The target is the DUF3168 domain-containing protein from Cohaesibacter.

Target sequence (residues cited without a prefix): MALDTAKAQEALVIKLTDAAICDGRVYDFLPESSSSQKGAVGQVYPFCVLDDLRIEEDDVGRAQRDLLYQVVQVWTKAGGKAEAQQISDAIKALLHRLTLAVSDGQSLRIVWENTQVFNDADGRAYRGAMRFRIHHEEDC

Starting antibody Fv (heavy chain H:, light chain L:, each numbered sequentially): VH: EVQLQQSGAELVKPGASVKLSCKASGYTFTDYPMHWVKQRPGRGLEWIGRITPIIDMAKYNEKFKSKATLTVDKPSSTAYMQLSSLTSEDSAVYYCARLPLSPRSKDRYWGQGTTLTVSS VL: QAVVTQESALTTSPGETVTLTCRSSTGAVSVIQSANWVQEKPDHLFTGLIGGASNRFPGVPARFSGSLIGNKAALTITGAQTEDEAIYFCALLEGTSYVFGGGTKLTVL

Computed backbone of the complex, before any changes:
């Protein structure tokens, strides 16, 4: 059965939220107030955002629905780069080499690749960006 | 199956401290925060706080920040709550629990409770 | 800090439908508060029933359902049974805190 990428991301959101990452402020979209416009009204920091899942094709152009990439972002303000690094380290510890159950008996094997922590371009926030490689595993 | 096994009843004097324990089994201890809840008769339930074992970080209900200290021992999969400067107001049943933090969470596991009696 | 309010007591009969409500002092209860319902039976036996306002936990009888009605969370027991006599707590996520209601004692006569 082919992996439902929406259910895969839902499983990741639940996993991070259940661990109280960013006090449960985990999103699969970038909140409008997170950008540098208009100042700080509305968005509570820290928060975590999952970028769109990316499916890679193999060497012969077949879609490798078994192999996906996920970028996870953490945004901080008052805690600076140190808080972004701490939360990124927690997310890595939670997800690295995890086999995560998805609905319908499918699972994801998650491997951390790297983390970068930097200022946002507007200098108002700090961001940790983590890259994960994900293999889809099916019980047989 | 998920099980939360709490320590036995405590009888202590005012001004003392006590450390309650909650041993978890049936799941990966570091994957989920542990919550602590206070129950007094006629007073319902009060959330004390939670501890996130993977980063050893606690969040507290403001009411309990000066009363409770939450810790974990990862090797034994055990959560602890220390209550200090005990008064009769601290006499209650205390629970550890895994509680839902999102709409899709399936967390709903409770320990059996520990009765604390503070008596002079 | 937010206050969560529930009926203190309700009485029903076997086979009847009863609805318990849960209100927040900070405003309307929405999906953001992630309302959940917990049953307490004698000897401090807690059983989670509903999470996410409406999602029944595995193993919970179908007669229990959760919803958002008006500005409140609601637990409905359709066809109450004598073993449903218990105290029912509502809990809401208010910011970073968990807030419990005072509990509703349900009597089934």
């Amino acid at each position: 059965m082919a992996l439902d990428t929406a259910k895969a991301q839902e499983a990741l959101v639940i996993k991070l939220t259940d661990a109280a990452i960013c006090d449960g402020r985990v999103y699969d979209f970038l909140p409008e107030s997170s950008s540098s416009q208009k100042g700080a009204v509305g968005q509570v920091y820290p928060f975590c955002v999952l970028d769109d899942l990316r499916i890679e094709e193999d060497d012969v152009g077949r879609a490798q629905r078994d192999l996906l990439y996920q970028v996870v972002q953490v945004w901080t303000k008052a805690g600076g780069k140190a808080e972004a690094q701490q939360i990124s380290d927690a997310i890595k510890a939670l997800l690295h080499r995890l086999t995560l159950a998805v609905s319908d008996g499918q699972s994801l094997r998650i491997v951390w690749e790297n983390t970068q922590v930097f200022n946002d371009a507007d200098g108002r926030a700090y961001r940790g960006a983590m890259r994960f490689r994900i293999h889809h595993e099916e019980d047989c | 199956e998920v099980q939360l096994q709490q320590s036995g009843a405590e009888l202590v004097k005012p001004g003392a401290s006590v450390k309650l324990s909650c041993k978890a089994s049936g799941y990966t201890f570091t994957d989920y925060p542990m919550h602590w809840v206070k129950q007094r008769p006629g007073r319902g339930l009060e959330w004390i706080g939670r501890i996130t074992p993977i980063i050893d970080m606690a969040k507290y209900n403001e009411k309990f920040k000066s009363k409770a200290t939450l810790t974990v021992d990862k090797p034994s999969s055990t959560a602890y709550m220390q209550l200090s400067s005990l008064t009769s107001e601290d006499s209650a049943v205390y629970y550890c629990a895994r509680l839902p933090l999102s709409p899709r969470s399936k967390d709903r596991y409770w320990g059996q409770g520990t009765t604390l009696t503070v008596s002079s | 800090q937010a206050v969560v309010t529930q009926e203190s007591a309700l009485t029903t009969s076997p086979g009847e439908t009863v609805t318990l409500t849960c209100r927040s002092s900070t405003g309307a209860v929405s999906v953001i508060q992630s309302a959940n319902w917990v049953q307490e039976k004698p000897d401090h036996l807690f059983t989670g029933l509903i999470g996410g306002a409406s999602n029944r936990f595995p193993g919970v009888p179908a007669r229990f359902s959760g919803s958002l009605i008006g500005n409140k969370a609601a637990l409905t027991i359709t066809g109450a049974q004598t073993e449903d006599e218990a105290i029912y707590f509502c809990a809401l996520l208010e910011g970073t805190s968990y807030v419990f209601g005072g509990g509703t004692k349900l009597t089934v006569l």

Every structure here is predicted, and every effect reflects a model's assessment of the interface rather than a measurement.

## Candidate 1

Problem: H:Asp31 forms a salt bridge with Lys15. What does H:Asp31→Val do?

Solution: It is expected to hurt, so the starting antibody remains the working design. The valine cannot be placed reliably, but losing a polar partner for Lys15 is a plausible cost.

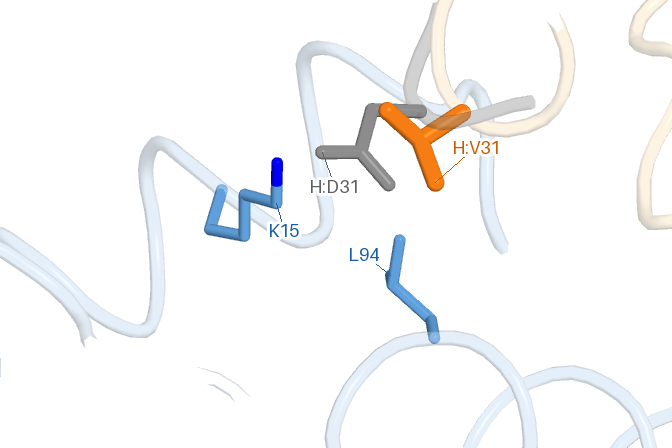
H:Asp31→Val near Lys15 and Leu94, with the old side chain gray, the new one orange and target residues blue. Dashes in these pictures mark polar contacts in a single prediction; the text counts only contacts that most of the models share.

## Candidate 2

Problem: H:Ile55 rests against Ala90, and H:Ser105 hydrogen-bonds to Asp18. How does H:Ile55→Leu/H:Ser105→Tyr fare?

Solution: The pair is expected to help greatly and enters the working design. Leucine lies against Gln86, Ile87 and Ala90, its backbone hydrogen-bonding to Gln86, while H:Thr52 gains contact with Ala20. Tyrosine only grazes Asp18. Leucine's broader fit on the helix may explain the gain, though neither change is tested alone.

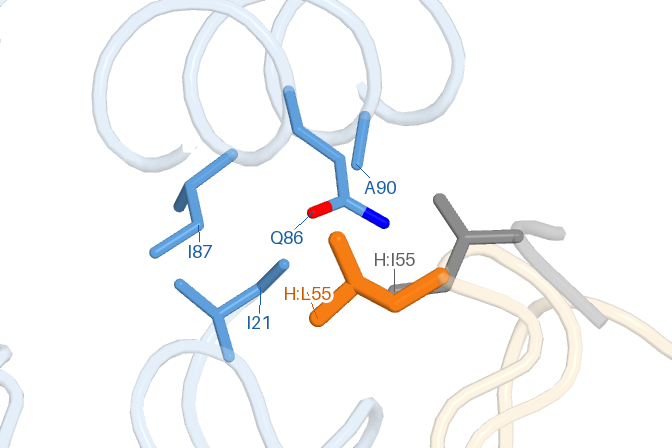
H:Ile55→Leu beside Ile21, Gln86, Ile87 and Ala90.

## Candidate 3

Problem: H:Met57 just brushes Gln86, as H:Tyr105 does Asp18. What follows from H:Met57→Ile/H:Tyr105→Ser?

Solution: This is expected to help, and both changes are kept. Isoleucine has no lasting target contact, the restored serine scarcely reaches Asp18, and H:Ser102 gains a hydrogen bond to Asp18. That bond may contribute, but the contacts offer no clear explanation.

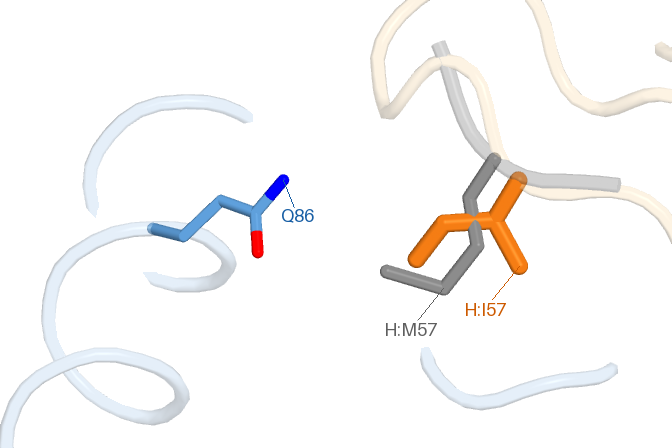
H:Met57→Ile near Gln86.

## Candidate 4

Problem: H:Pro33 sits against Ala19 and Ala20, while H:Arg50 forms a salt bridge with Asp23. What about H:Pro33→Leu/H:Arg50→Pro?

Solution: Expected to hurt badly, the pair is dropped. Leucine touches Ala20, and backbone hydrogen bonds join it to Asp18 and H:Asp31 to Ala19. However, the salt bridge disappears, as do contacts from H:Leu55 to Ile87, H:Lys59 to Asp23 and H:Ser102 to Asp18. Removing a positive charge beside Asp23 is probably costly, and proline may also distort the strand.

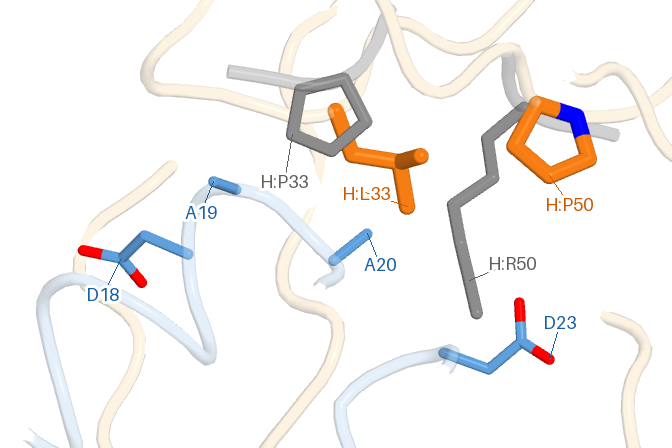
H:Pro33→Leu/H:Arg50→Pro with Asp18, Ala19, Ala20 and Asp23.

## Candidate 5

Problem: H:Leu55 contacts Gln86, Ile87 and Ala90; H:Ser102 touches Thr17 and hydrogen-bonds to Asp18. How does H:Leu55→Ile/H:Ser102→Asn compare?

Solution: It is expected to hurt, and the working design stands. Asparagine keeps serine's contacts and adds Ile14, and H:Ser105 bonds to Asp18, but isoleucine touches only Gln86 and loses the backbone bond there. Branching closer to the backbone may suit this helix less well.

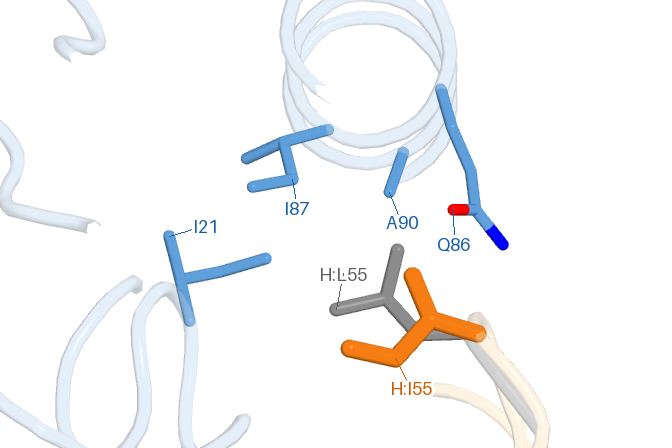
H:Leu55→Ile beside Ile21, Gln86, Ile87 and Ala90.

## Candidate 6

Problem: The ring of H:Pro33 meets Ala19 and Ala20. What happens with H:Pro33→Ala?

Solution: This single change is expected to help and is carried forward. Backbone hydrogen bonds link alanine to Asp18 and H:Asp31 to Ala19. H:Thr52 bonds to the Ala20 backbone and H:Leu101 reaches Thr17, although H:Ser102 loses its bond to Asp18. Unlike proline, alanine has a backbone NH to donate, which likely lets the loop pair with the target's main chain.

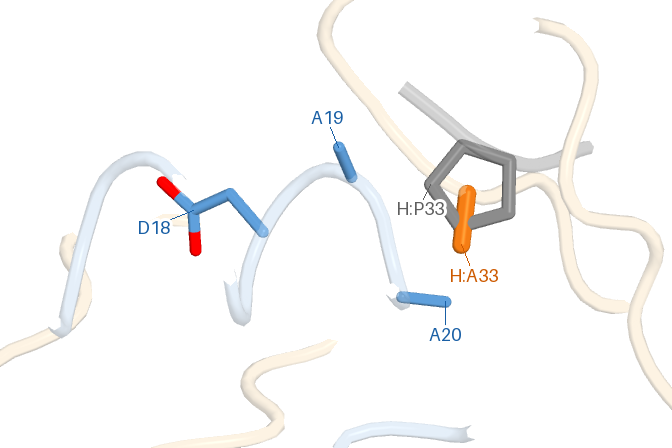
H:Pro33→Ala alongside Asp18, Ala19 and Ala20.

## Candidate 7

Problem: H:Thr52 touches Ala20 and bonds to its backbone; H:Arg104 lies against Glu10 and Ile14. What does H:Thr52→Ser/H:Arg104→Lys bring?

Solution: Little difference is expected, and neither is kept. Serine bonds to the Ala19 backbone instead, lysine preserves arginine's contacts, and H:Leu55 gains contact with Ile21 and a backbone bond to Gln86. Both replacements seem to retain the chemistry needed.

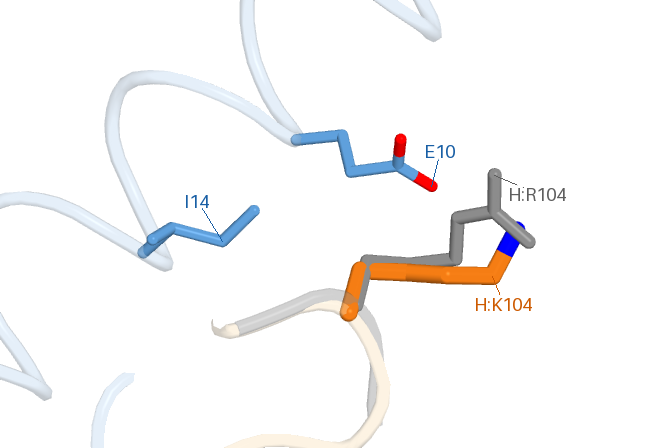
H:Arg104→Lys near Glu10 and Ile14.

## Candidate 8

Problem: H:Ala33 pairs with the Asp18 backbone, and H:Leu55 covers Gln86, Ile87 and Ala90. How does H:Ala33→Gly/H:Leu55→Phe fare?

Solution: The combination is expected to hurt and is set aside. Glycine keeps the backbone bond and phenylalanine adds Ile21, but H:Thr52 loses its bond to Ala20. H:Arg104 trades Ile14 for a Glu10 salt bridge. Glycine's flexibility or the ring's bulk could be responsible.

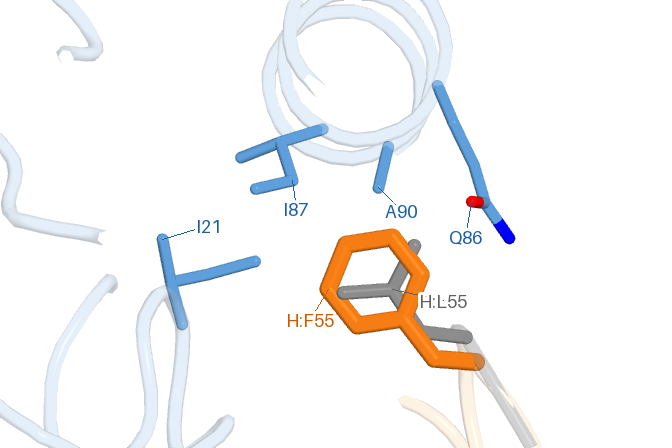
H:Leu55→Phe with Ile21, Gln86, Ile87 and Ala90.

## Candidate 9

Problem: H:Asp31 has a salt bridge to Lys15 and a backbone bond to Ala19. What comes of H:Asp31→Ser?

Solution: The change is expected to be neutral, so aspartate stays. Serine hydrogen-bonds to Lys15 and keeps the backbone bond, while H:Arg104 again exchanges Ile14 for a Glu10 salt bridge. Taken with the valine result, this suggests that a polar partner suffices for Lys15, even without charge.

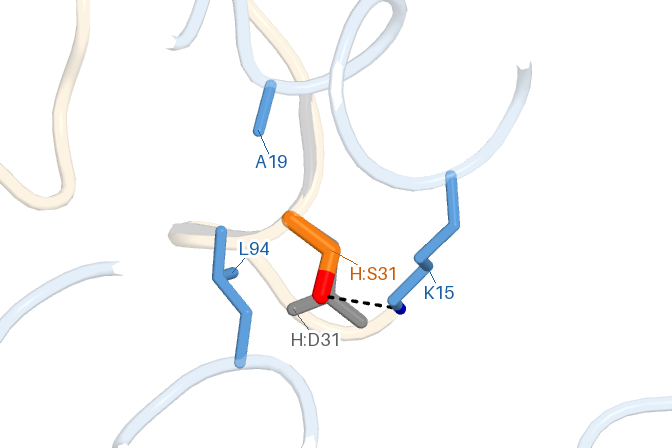
H:Asp31→Ser near Lys15, Ala19 and Leu94.

## Candidate 10

Problem: H:Ser102 hydrogen-bonds to Thr17, and H:Arg104 touches Glu10 and Ile14. What is the effect of H:Ser102→Arg/H:Arg104→Ser?

Solution: The swap is expected to make little difference and is not adopted. The new arginine meets Val13 and forms a salt bridge with Glu10, which serine also hydrogen-bonds to. These gains may offset lost contacts, including that of H:Leu101 with Thr17.

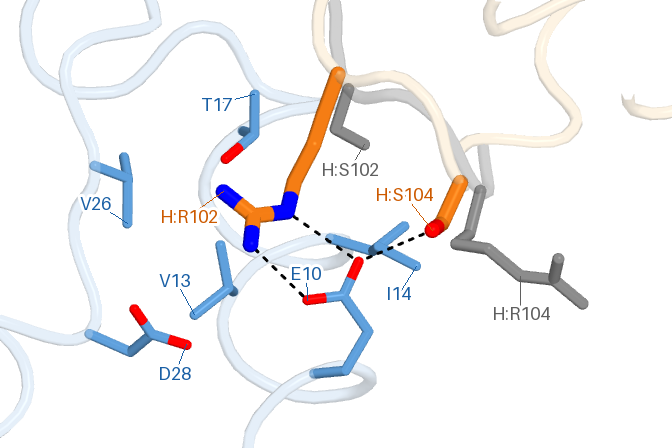
H:Ser102→Arg/H:Arg104→Ser beside Glu10, Val13, Ile14 and Thr17.

## Candidate 11

Problem: H:Leu101 leans on Thr17 and Ala20. How does H:Leu101→Asn compare?

Solution: It is expected neither to help nor to hurt, and leucine remains. Asparagine still touches Thr17 and bonds to its backbone, perhaps compensating for the lost Ala20 contact.

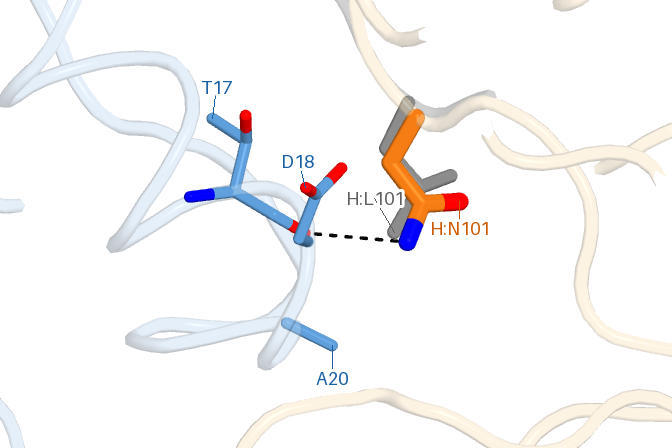
H:Leu101→Asn with Thr17, Asp18 and Ala20.

## Candidate 12

Problem: H:Asp31 engages Lys15 and the Ala19 backbone, while H:Tyr32 rests on Asp18. What does H:Asp31→Ile/H:Tyr32→Asp do?

Solution: It is expected to hurt severely and is discarded. Isoleucine touches Lys15 and Leu94, and the new aspartate takes over the salt bridge. Despite added contacts elsewhere, the backbone bonds from H:31 and H:33 vanish, and H:Thr52 shifts from Ala20 to Ala19. A relocated salt bridge apparently cannot make up for disrupted main-chain pairing.

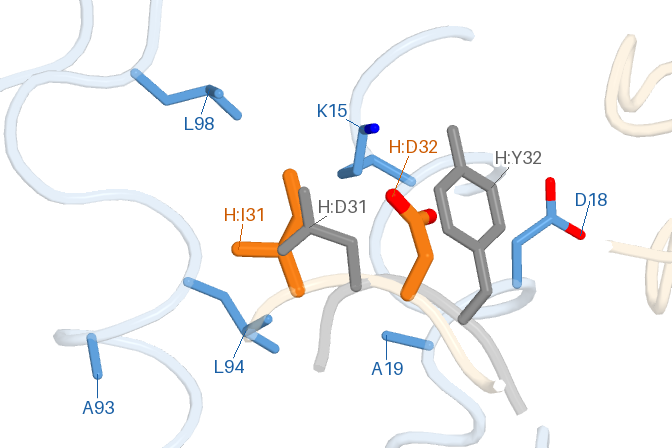
H:Asp31→Ile/H:Tyr32→Asp near Lys15, Asp18, Ala19 and Leu94.

## Candidate 13

Problem: H:Ala33 bonds to the Asp18 backbone, and H:Arg50 pairs its charge with Asp23. What about H:Ala33→Arg/H:Arg50→Tyr?

Solution: These changes are expected to hurt greatly, and neither is kept. Arginine retains the backbone bond and adds Thr17 and Ala20, but tyrosine only skims Ala20 and Asp23. H:Thr52, H:Lys59 and H:Leu101 each lose a contact. As in candidate 4, suspicion falls on the missing salt bridge, although both candidates also enlarge H:33.

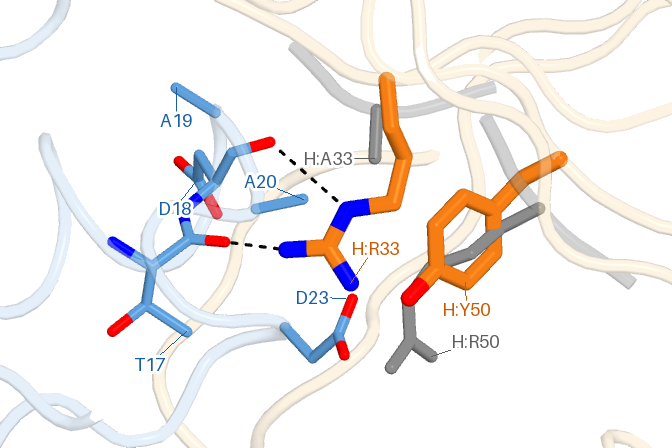
H:Ala33→Arg/H:Arg50→Tyr with Thr17, Asp18, Ala20 and Asp23.

## Candidate 14

Problem: L:Thr96 touches and hydrogen-bonds to Asp23. What follows from L:Thr96→Ser?

Solution: No real change is expected, so threonine stays. Serine keeps both interactions, suggesting that the hydroxyl matters more than the methyl. Elsewhere, H:Arg104 gains a Glu10 salt bridge and H:Thr52 loses its Ala20 bond.

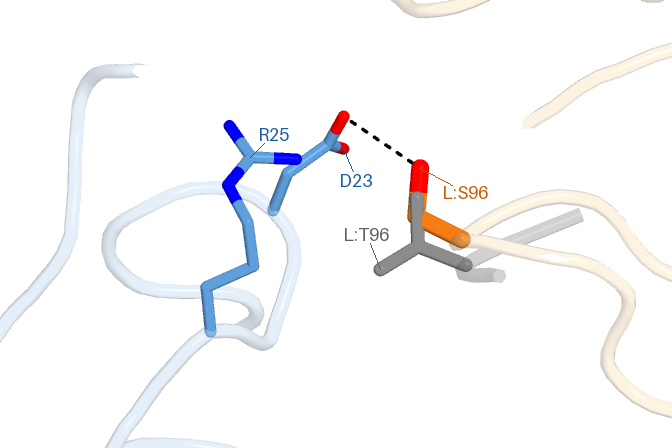
L:Thr96→Ser beside Asp23 and Arg25.

## Candidate 15

Problem: H:Leu101 contacts Thr17 and Ala20, while H:Asp107 sits near the similarly charged Asp18. How does H:Leu101→Gly/H:Asp107→Arg fare?

Solution: The pair is expected to hurt and is dropped. Glycine's backbone bonds to Asp18, but arginine finds no stable target partner. H:Ser102 loses its Thr17 bond, while H:Arg104 gains a Glu10 salt bridge. Either change might unsettle the loop enough to outweigh any relief of repulsion.

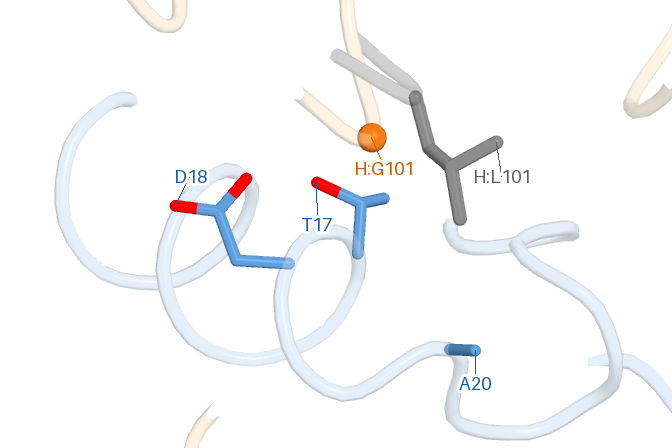
H:Leu101→Gly near Thr17, Asp18 and Ala20.

## Candidate 16

Problem: H:Arg104 lies along Glu10 and Ile14. What does H:Arg104→Lys do alone?

Solution: The expected effect is negligible, and arginine remains. Lysine holds both contacts and adds a salt bridge to Glu10, whose benefit may be offset by the cost of shedding water.

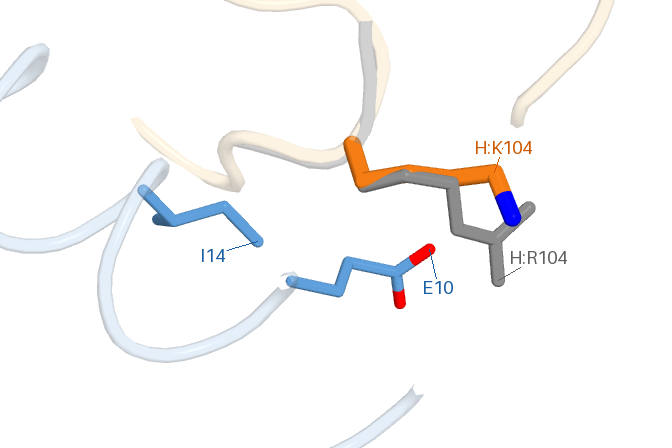
H:Arg104→Lys alongside Glu10 and Ile14.

## Candidate 17

Problem: H:Leu101 sits against Thr17 and Ala20. What happens with H:Leu101→Ser?

Solution: It is expected to be neutral, leaving the working design unchanged. Serine touches Thr17 and bonds to the backbones of Thr17 and Asp18. This may balance its loss of Ala20, the H:Ile54 contact with Leu94 and the H:Ser102 bond to Thr17.

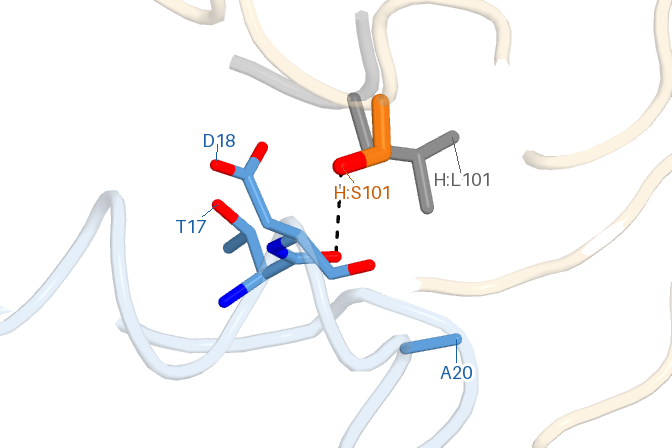
H:Leu101→Ser with Thr17, Asp18 and Ala20.

## What the predictions favor

The best design is candidate 6, which carries H:Pro33→Ala/H:Ile55→Leu/H:Met57→Ile. Together these changes are expected to help greatly relative to the start, and the interface is modelled with confidence.

Final sequence: VH: EVQLQQSGAELVKPGASVKLSCKASGYTFTDYAMHWVKQRPGRGLEWIGRITPILDIAKYNEKFKSKATLTVDKPSSTAYMQLSSLTSEDSAVYYCARLPLSPRSKDRYWGQGTTLTVSS VL: QAVVTQESALTTSPGETVTLTCRSSTGAVSVIQSANWVQEKPDHLFTGLIGGASNRFPGVPARFSGSLIGNKAALTITGAQTEDEAIYFCALLEGTSYVFGGGTKLTVL

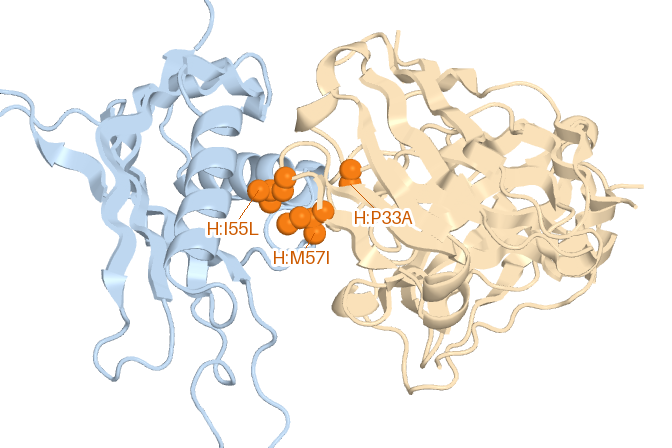
The whole final complex, with the target pale blue, the binder pale orange and side chains that differ from the start as orange spheres.

The predictions favor main-chain pairing with Asp18 and Ala19, supported by alanine at H:33, and a polar partner for Lys15, aspartate or serine, at H:31. Leucine at H:55 suits the helix bearing Gln86, Ile87 and Ala90, with H:Ile54 covering Ala90 and Leu94. Asp23 is best met by the positive charges of H:Arg50 and H:Lys59 and a hydroxyl at L:96. There is more freedom at H:101, which accepts leucine, asparagine or serine, and at H:104, which accepts arginine or lysine.

The predictions disfavor hydrophobic residues at H:31 and proline at H:33. On the evidence of paired changes only, they also argue against replacing H:Arg50 or H:Tyr32, isoleucine or phenylalanine at H:55, glycine or bulky residues at H:33, and glycine at H:101 combined with arginine at H:107.